Mutating a minibinder against a YlxR domain-containing protein

The target is a YlxR domain-containing protein from Arthrobacter.

Target sequence: MAKKVIAAQIVDAQGDAIEAGQAVRTCIGCRKSGARIQLVRLVRSTNNSGEMEALVDVRRRMPGRGAWLHPSEECWKLAIKRRAIGRALPGVANTGDVEAFAQNGLPHLASHVIRT

Starting binder sequence: SNEEFLRERRRYVRPFLRSARRLRRRIRRAMRSGINEEVLDKLYRMVRKLIRRMLDPDVEIDSFEDDLKVIARQFELAIA

The two are predicted to dock like this:
């Protein structure tokens, strides 16, 4: 499904610049759209043994093909159950990093918002 | 390794950087015509900022294509 750029205009009605980077992505778990910055990025990578794996790219700096998930246990469970990671990142055989993040990293990420 | 990361980053970013630099040249050339000066000046500033981000290894890598497309679309509208 083609990614849709939501009507981000460079200029407003008065001609003032509007900040770029308002991209929208589809969550591979629930298949609903979300703002790029509100989703967790997965990236396809090849490890030292030549195996293709999916890695969690929290800072969104890792080069490679990406896939996105809402930071919710439900979306990650759906993606794993439905093998959506392999469909979104063709050739991935190892999803261990994603599964580990769902157990250890995701609860921390989801809860940190309460702290100010 | 950090050297491997930077090499892979440069390879990944290269096509976007080439396109951004080409767009920057097109915008600069169009600015000489005097048409839509304020809009073209803002687009020129935005593409320069995007290029700086592409060259900064600490910056998020996954929005460059989207940002480039937005600037390119607005440029085409401005010179239509």
């Amino acid at each position: 499904m083609a990614k849709k750029v939501i009507a981000a205009q460079i200029v407003d009605a008065q001609g003032d610049a509007i900040e770029a980077g308002q991209a929208v992505r589809t969550c591979i778990g629930c298949r609903k759209s979300g703002a790029r910055i509100q989703l967790v990025r997965l990236v396809r990578s090849t490890n030292n043994s030549g195996e293709m794996e999916a890695l969690v790219d929290v800072r969104r700096r890792m080069p490679g093909r990406g896939a996105w998930l809402h930071p919710s246990e439900e979306c990650w469970k759906l993606a794993i159950k439905r093998r959506a990671i392999g469909r979104a990142l063709p050739g991935v055989a190892n999803t261990g990093d994603v599964e580990a993040f769902a157990q250890n990293g995701l609860p921390h990420l989801a809860s940190h918002v309460i702290r100010t | 390794s950090n050297e491997e990361f930077l090499r892979e980053r440069r390879r990944y970013v290269r096509p976007f950087l080439r396109s951004a630099r080409r767009l920057r040249r097109r915008i600069r050339r169009a600015m000489r015509s005097g048409i839509n000066e304020e809009v073209l000046d803002k687009l020129y500033r935005m593409v320069r900022k995007l290029i700086r981000r592409m060259l900064d290894p600490d910056v998020e890598i996954d929005s460059f294509e989207d940002d480039l497309k937005v600037i390119a679309r607005q440029f085409e509208l401005a010179i239509a």

All structures and binding outcomes here are computational predictions, and none has been measured.

After D62M and I71L, the predicted affinity for the target is far lower than that of the starting design, which remains the running best. In that design, loop residue D62 forms a salt bridge with target R36, lies against target R41 and R60, and hydrogen bonds through its backbone to target R25. I71, in helix 3, makes no lasting contact. The variant has no reliable bound pose. Removing a negative charge from among arginines is the likelier cause, although I71L may contribute.

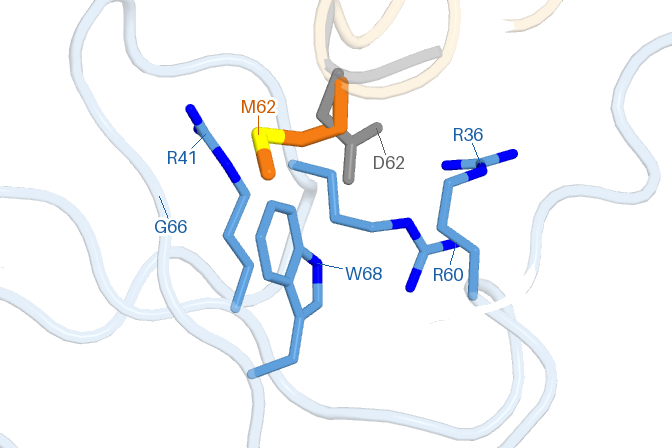
D62M is laid onto the earlier pose near target R36, R41, R60 and W68, with the old side chain gray, the new one orange and target residues blue. Here and below, any dashes link polar atoms that lie close in one sampled model; some don't hold up in repeat predictions, and the text doesn't count them.

The D66H and V70L variant, set against the running best, is predicted to be a far weaker binder. Both positions are in helix 3, where D66 rests against target A23 and pairs with target R25, while V70 has no steady partner. The variant cannot be placed confidently on the target. Histidine is mostly uncharged at neutral pH, so it probably cannot replace the salt bridge, but the two mutations are not tested separately.

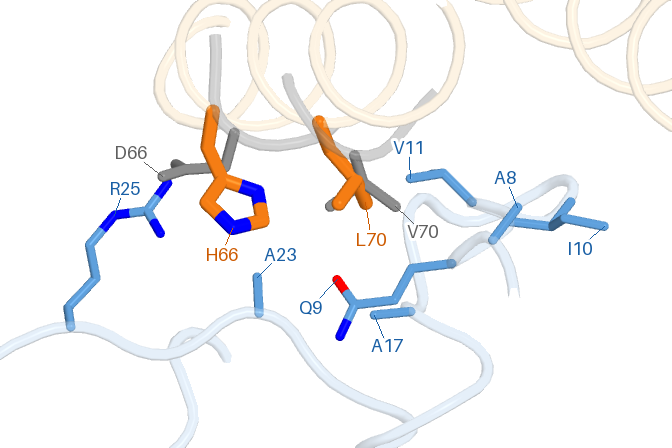
D66H and V70L are shown with target I10, A17, A23 and R25.

When introduced into this binder, F5Y and V70H are predicted to impair binding severely. F5, in helix 1, packs against target P63, a typical pairing of an aromatic ring with proline. The mutations add a hydroxyl to that ring and put a larger, polar group in place of V70, and no convincing complex results. Either change could disturb nonpolar packing.

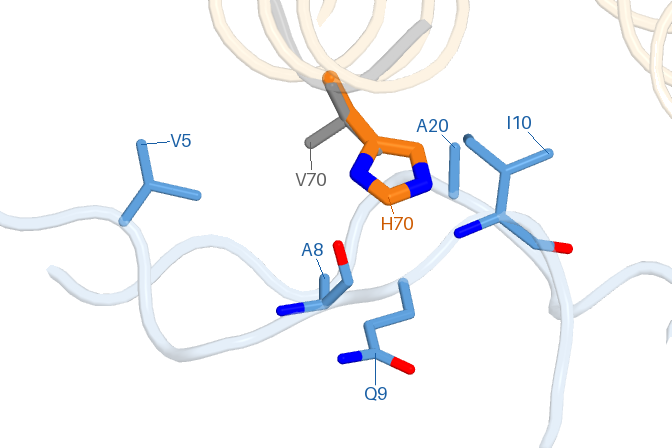
V70H is laid onto the earlier pose near target V5, A8, I10 and A20.

The R9V variant is predicted to bind the target far worse. R9, in helix 1, only grazes target P63, so its contacts do not explain why the variant loses a dependable pose. Valine branches close to the backbone and favors helices less than arginine does, and it also lacks arginine's reach and charge.

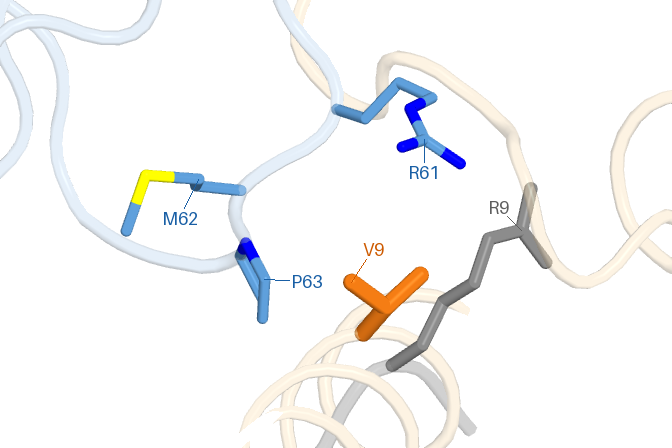
R9V is laid onto the earlier pose beside target R61, M62 and P63.

After L43F, the computed affinity is about the same, and the starting design stays the running best. L43, in helix 2, packs against target I10, whereas the phenylalanine hardly meets it. Close contact from this position therefore seems dispensable, and a larger hydrophobic side chain does not automatically pack better.

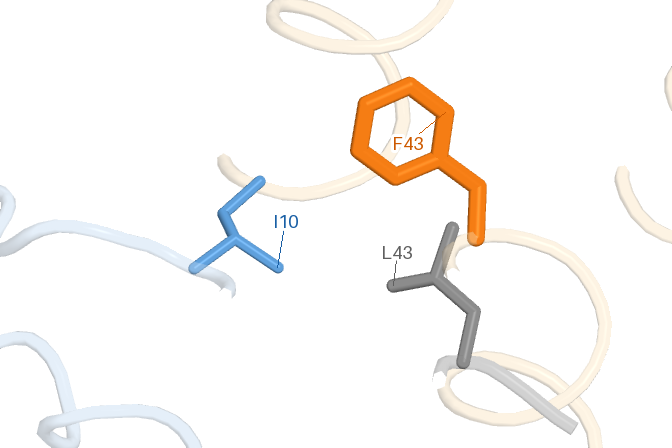
L43F is shown with target I10.

The D58E and Q74N variant, set against the running best, is predicted to be a stronger binder. In the loop, E58 keeps the salt bridge that D58 makes with target R61, using a side chain one carbon longer. In helix 3, the shorter N74 stays against target I10, as Q74 does. Elsewhere, binder V70 gains contact with target I18. Both mutations preserve chemistry while altering reach, which may let the surfaces settle together better. Neither can take the credit alone, and both are carried forward in the new running best.

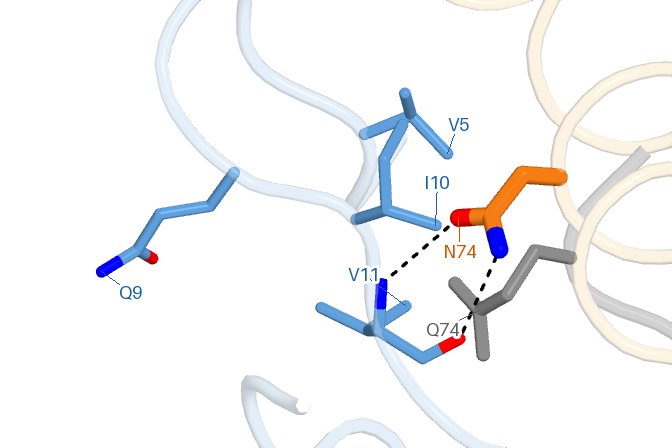
Q74N is shown with target V5, Q9, I10 and V11.

When introduced into this new running best, K42W and D62Q greatly impair predicted binding. K42, in helix 2, lies against target I10. D62 retains its arginine contacts and now also packs against and hydrogen bonds to target W68. The variant has no trustworthy pose. Glutamine can form hydrogen bonds but has no charge to offer target R36, which may explain the loss, though the bulk of tryptophan could also interfere.

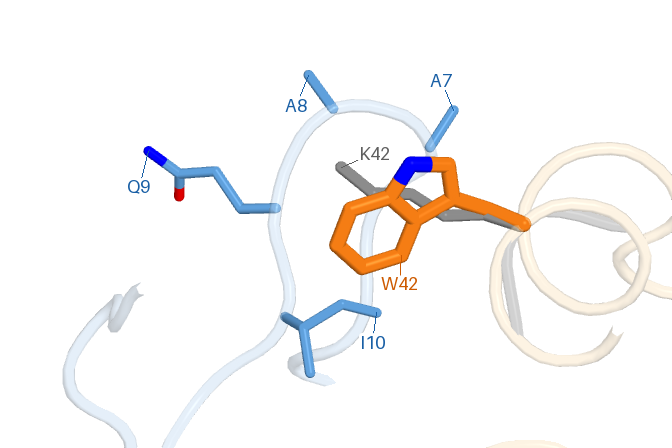
K42W is laid onto the earlier pose near target A7, A8, Q9 and I10.

The N36Y and K42L variant is expected to bind the target far worse. N36, in a loop, only brushes target K3, and leucine might seem able to replace the contact between K42 and target I10. Yet no well-defined complex emerges. These modest contacts do not account for so large a drop, and either mutation could be responsible.

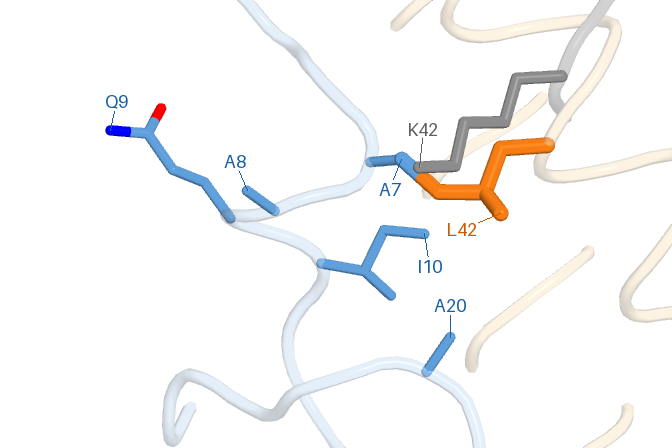
K42L is shown with target A7, A8, Q9 and I10.

After R9M, the predicted affinity is far lower. R9 still makes only glancing contact with target P63, and the variant again cannot be positioned reliably. Methionine is unbranched and well suited to helices, so poor helix formation cannot readily explain both this result and R9V. Both remove a charged, hydrogen-bonding group, which suggests that this group is what matters.

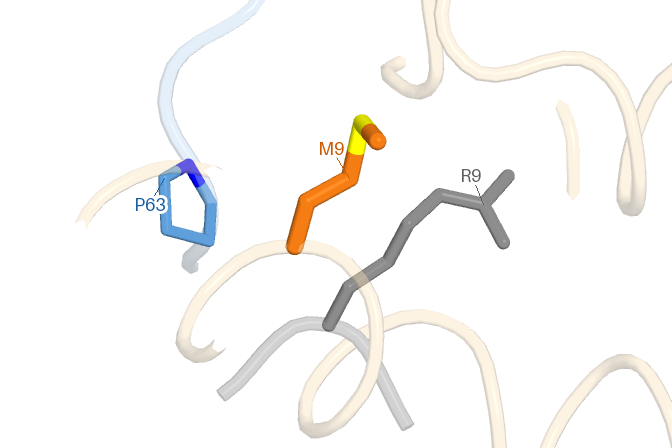
R9M is shown with target P63.

The K42Q variant, set against the running best, is modelled as a roughly equivalent binder and is not kept. Glutamine gives up the contact that K42 makes with target I10 and finds no steady replacement. Neither that contact nor the positive charge appears essential. The losses with K42W and K42L may therefore stem from their accompanying mutations, or from placing a hydrophobic residue here.

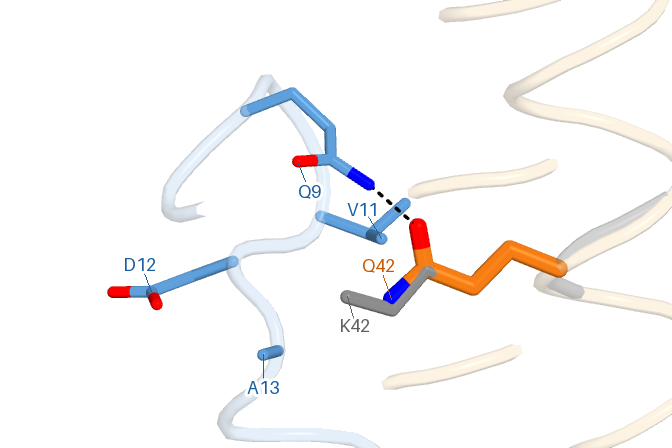
K42Q is shown near target Q9, V11, D12 and A13, with the old binder laid onto the new pose.

When introduced together, I35M and E60L are predicted to weaken binding sharply. Both lie in loops, but I35 has no consistent target contact, whereas E60 forms salt bridges with target R36 and R60. The variant finds no convincing pose. Leucine cannot pair with either arginine, so the lost charge is the more plausible cause, though I35M is not ruled out.

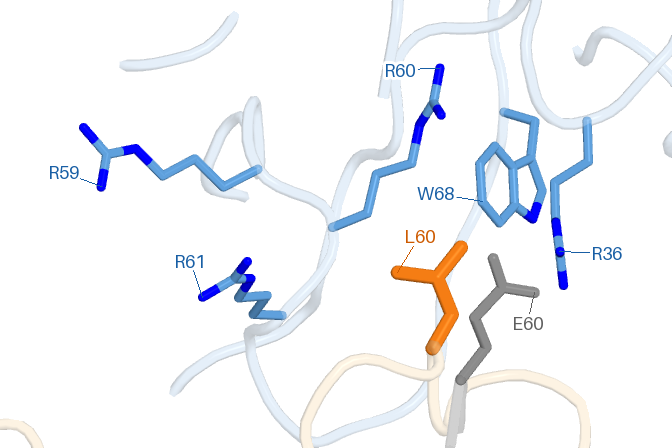
E60L is shown with target R36, R59, R60 and R61.

The V59S and R73K variant is predicted to bind the target better. In the loop, V59 grazes target R61, and S59 lightly touches target R60 as well. In helix 3, R73 has no steady partner, while K73 just reaches target A13. The clearer gains lie elsewhere: binder F5 packs against target R61, binder R9 hydrogen bonds to that residue's backbone, and binder I61 meets target M62. A small, polar serine may let the loop and helix 1 seat more closely, although its effect cannot be separated from that of R73K. Both mutations join the running best.

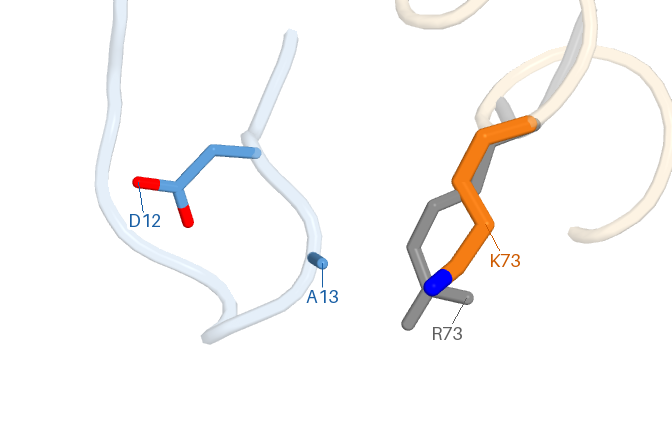
R73K is shown with target D12 and A13.

After E8A, the computed affinity is higher, and the mutation is carried forward. Position 8, in helix 1, only skims target P63 with either side chain, so the contacts offer no explanation. Alanine strongly favors helices and may steady the segment that presents binder F5, R9 and Y12.

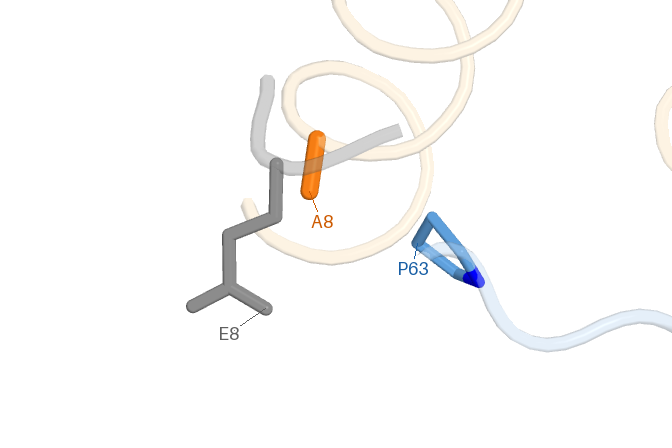
E8A is shown with target P63.

The I61E variant, set against the running best, is predicted to be a far weaker binder. Loop residue I61 packs along target R61, M62 and P63, and its backbone hydrogen bonds to the backbone of target R60. With glutamate, no reliable pose remains. Although target arginines are close by, this side chain probably occupies a nonpolar patch, where shielding a carboxylate from water is costly.

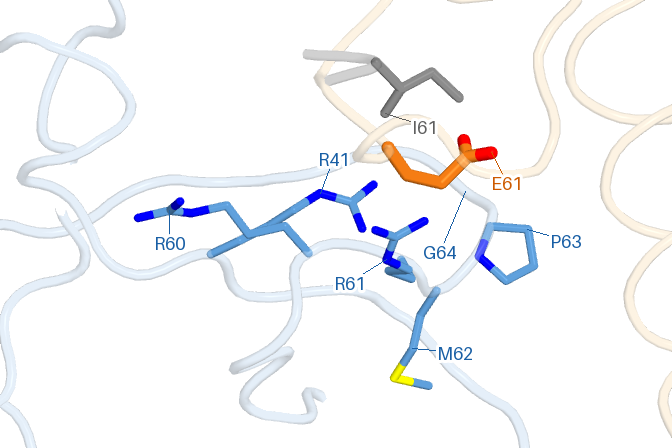
I61E is shown with target R60, R61, M62 and P63.

When introduced into the running best, N36Y and D62E severely impair modelled binding. N36 makes only marginal contact with target K4, while D62 sits among target R25, R36, R41, R60 and W68. The variant cannot be placed with confidence even though the charge is preserved. Glutamate may be too long for this site. However, N36Y also appears in an earlier variant with a large predicted loss, so it could be responsible instead.

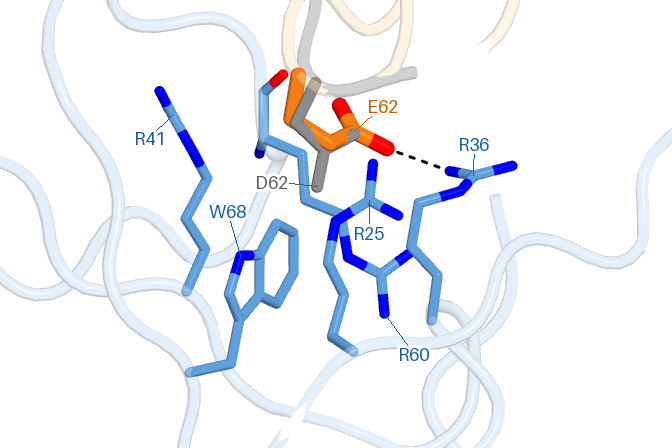
D62E is shown with target R25, R36, R41, R60 and W68.

The A78F variant is expected to bind the target about as well, and it is not retained. A78, near the end of helix 3, has no stable contact, whereas phenylalanine reaches target V5. The pairing is chemically reasonable, but it may be too peripheral to add much.

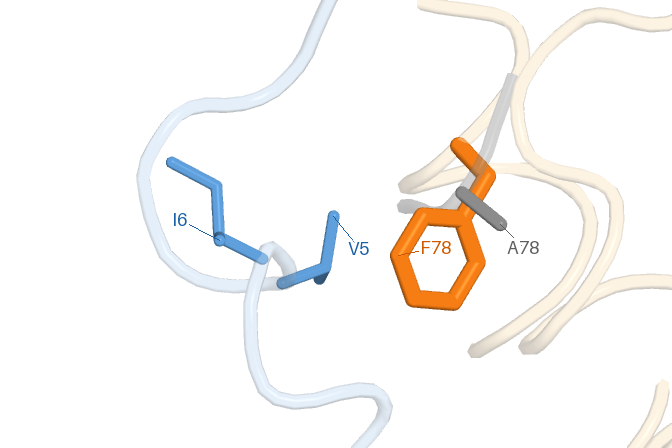
A78F is shown with target V5 and I6.

After Y12F and E60P, the predicted affinity is far lower. In helix 1, F12 preserves the packing of Y12 against target P63 and G64. P60 still lies against target R60, but loses the salt bridges of E60 to target R36 and R60 and its contact with target T116. The binder shifts, its R9 loses the hydrogen bond to target R61, and its D62 parts from target W68. Proline removes a charge and restricts the loop backbone, making it the likelier cause, although the missing tyrosine hydroxyl may also matter.

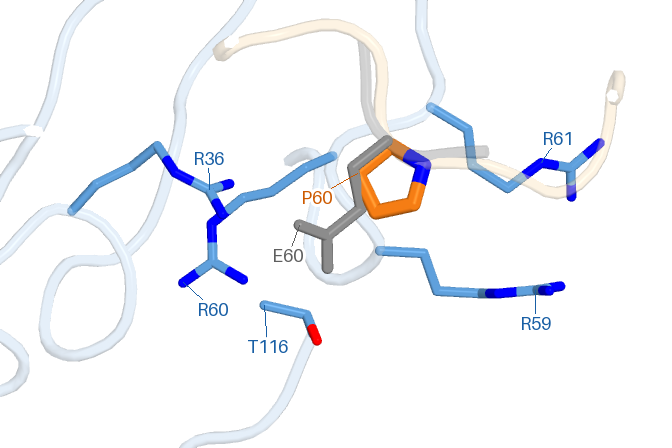
E60P is shown with target R36, R60, R61 and T116.

The V70F variant, set against the running best, is predicted to be a comparable binder and is not adopted. V70 only brushes target I18 in the running best, and phenylalanine packs against it more fully without evident benefit. Because a large ring is tolerated here, size alone is unlikely to explain the earlier losses involving V70L and V70H, though those were made in the starting design.

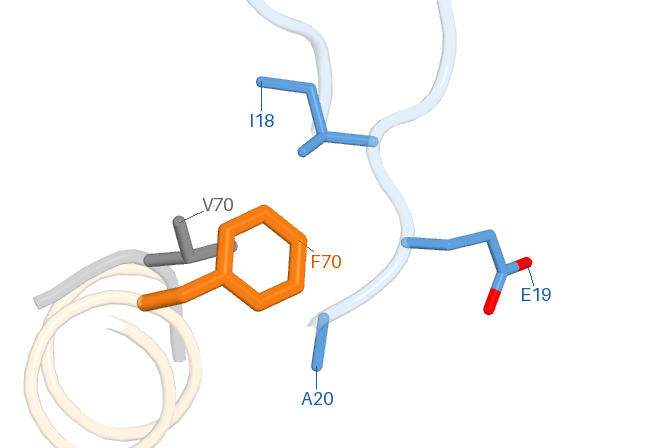
V70F is shown with target I18, E19 and A20.

The overall best design carries E8A, D58E, V59S, R73K and Q74N. It has a confidently modelled interface and is predicted to bind far better than the starting design.

Final binder sequence: SNEEFLRARRRYVRPFLRSARRLRRRIRRAMRSGINEEVLDKLYRMVRKLIRRMLDPESEIDSFEDDLKVIAKNFELAIA

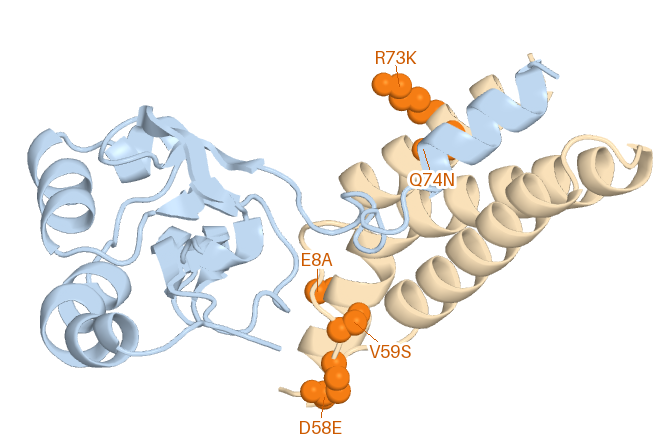
The final complex shows the target in pale blue and the binder in pale orange, with side chains that differ from the start as orange spheres.

The predictions favor a binder that presents an acidic loop to the target's arginines. Binder E58 pairs with target R59 and R61, E60 with target R36 and R60, and D62 with target R36 while also hydrogen bonding to target W68. From helix 3, D66 extends the pattern to target R25, and D67 hydrogen bonds to the backbone of target G21. Every variant that removes the acid at 60, 62 or 66 fares far worse, although each also carries another mutation. Amid these acids, position 61 appears to need a hydrophobic side chain such as isoleucine.

In helix 1, the favored design places aromatic F5 and Y12 against target P63, has alanine at 8, and keeps arginine at 9 to hydrogen bond with the target backbone. Binder V39, K42 and N74 cover target I10, though the contact from 42 can be spared. Glutamate at 58 with asparagine at 74, and serine at 59 with lysine at 73, are supported as pairs. Phenylalanine at 43, 70 or 78 brings no predicted gain, and tyrosine at 36 is suspect. Above all, the predictions argue against neutralizing the central acids, putting a negative charge at 61 or replacing R9 with a nonpolar residue.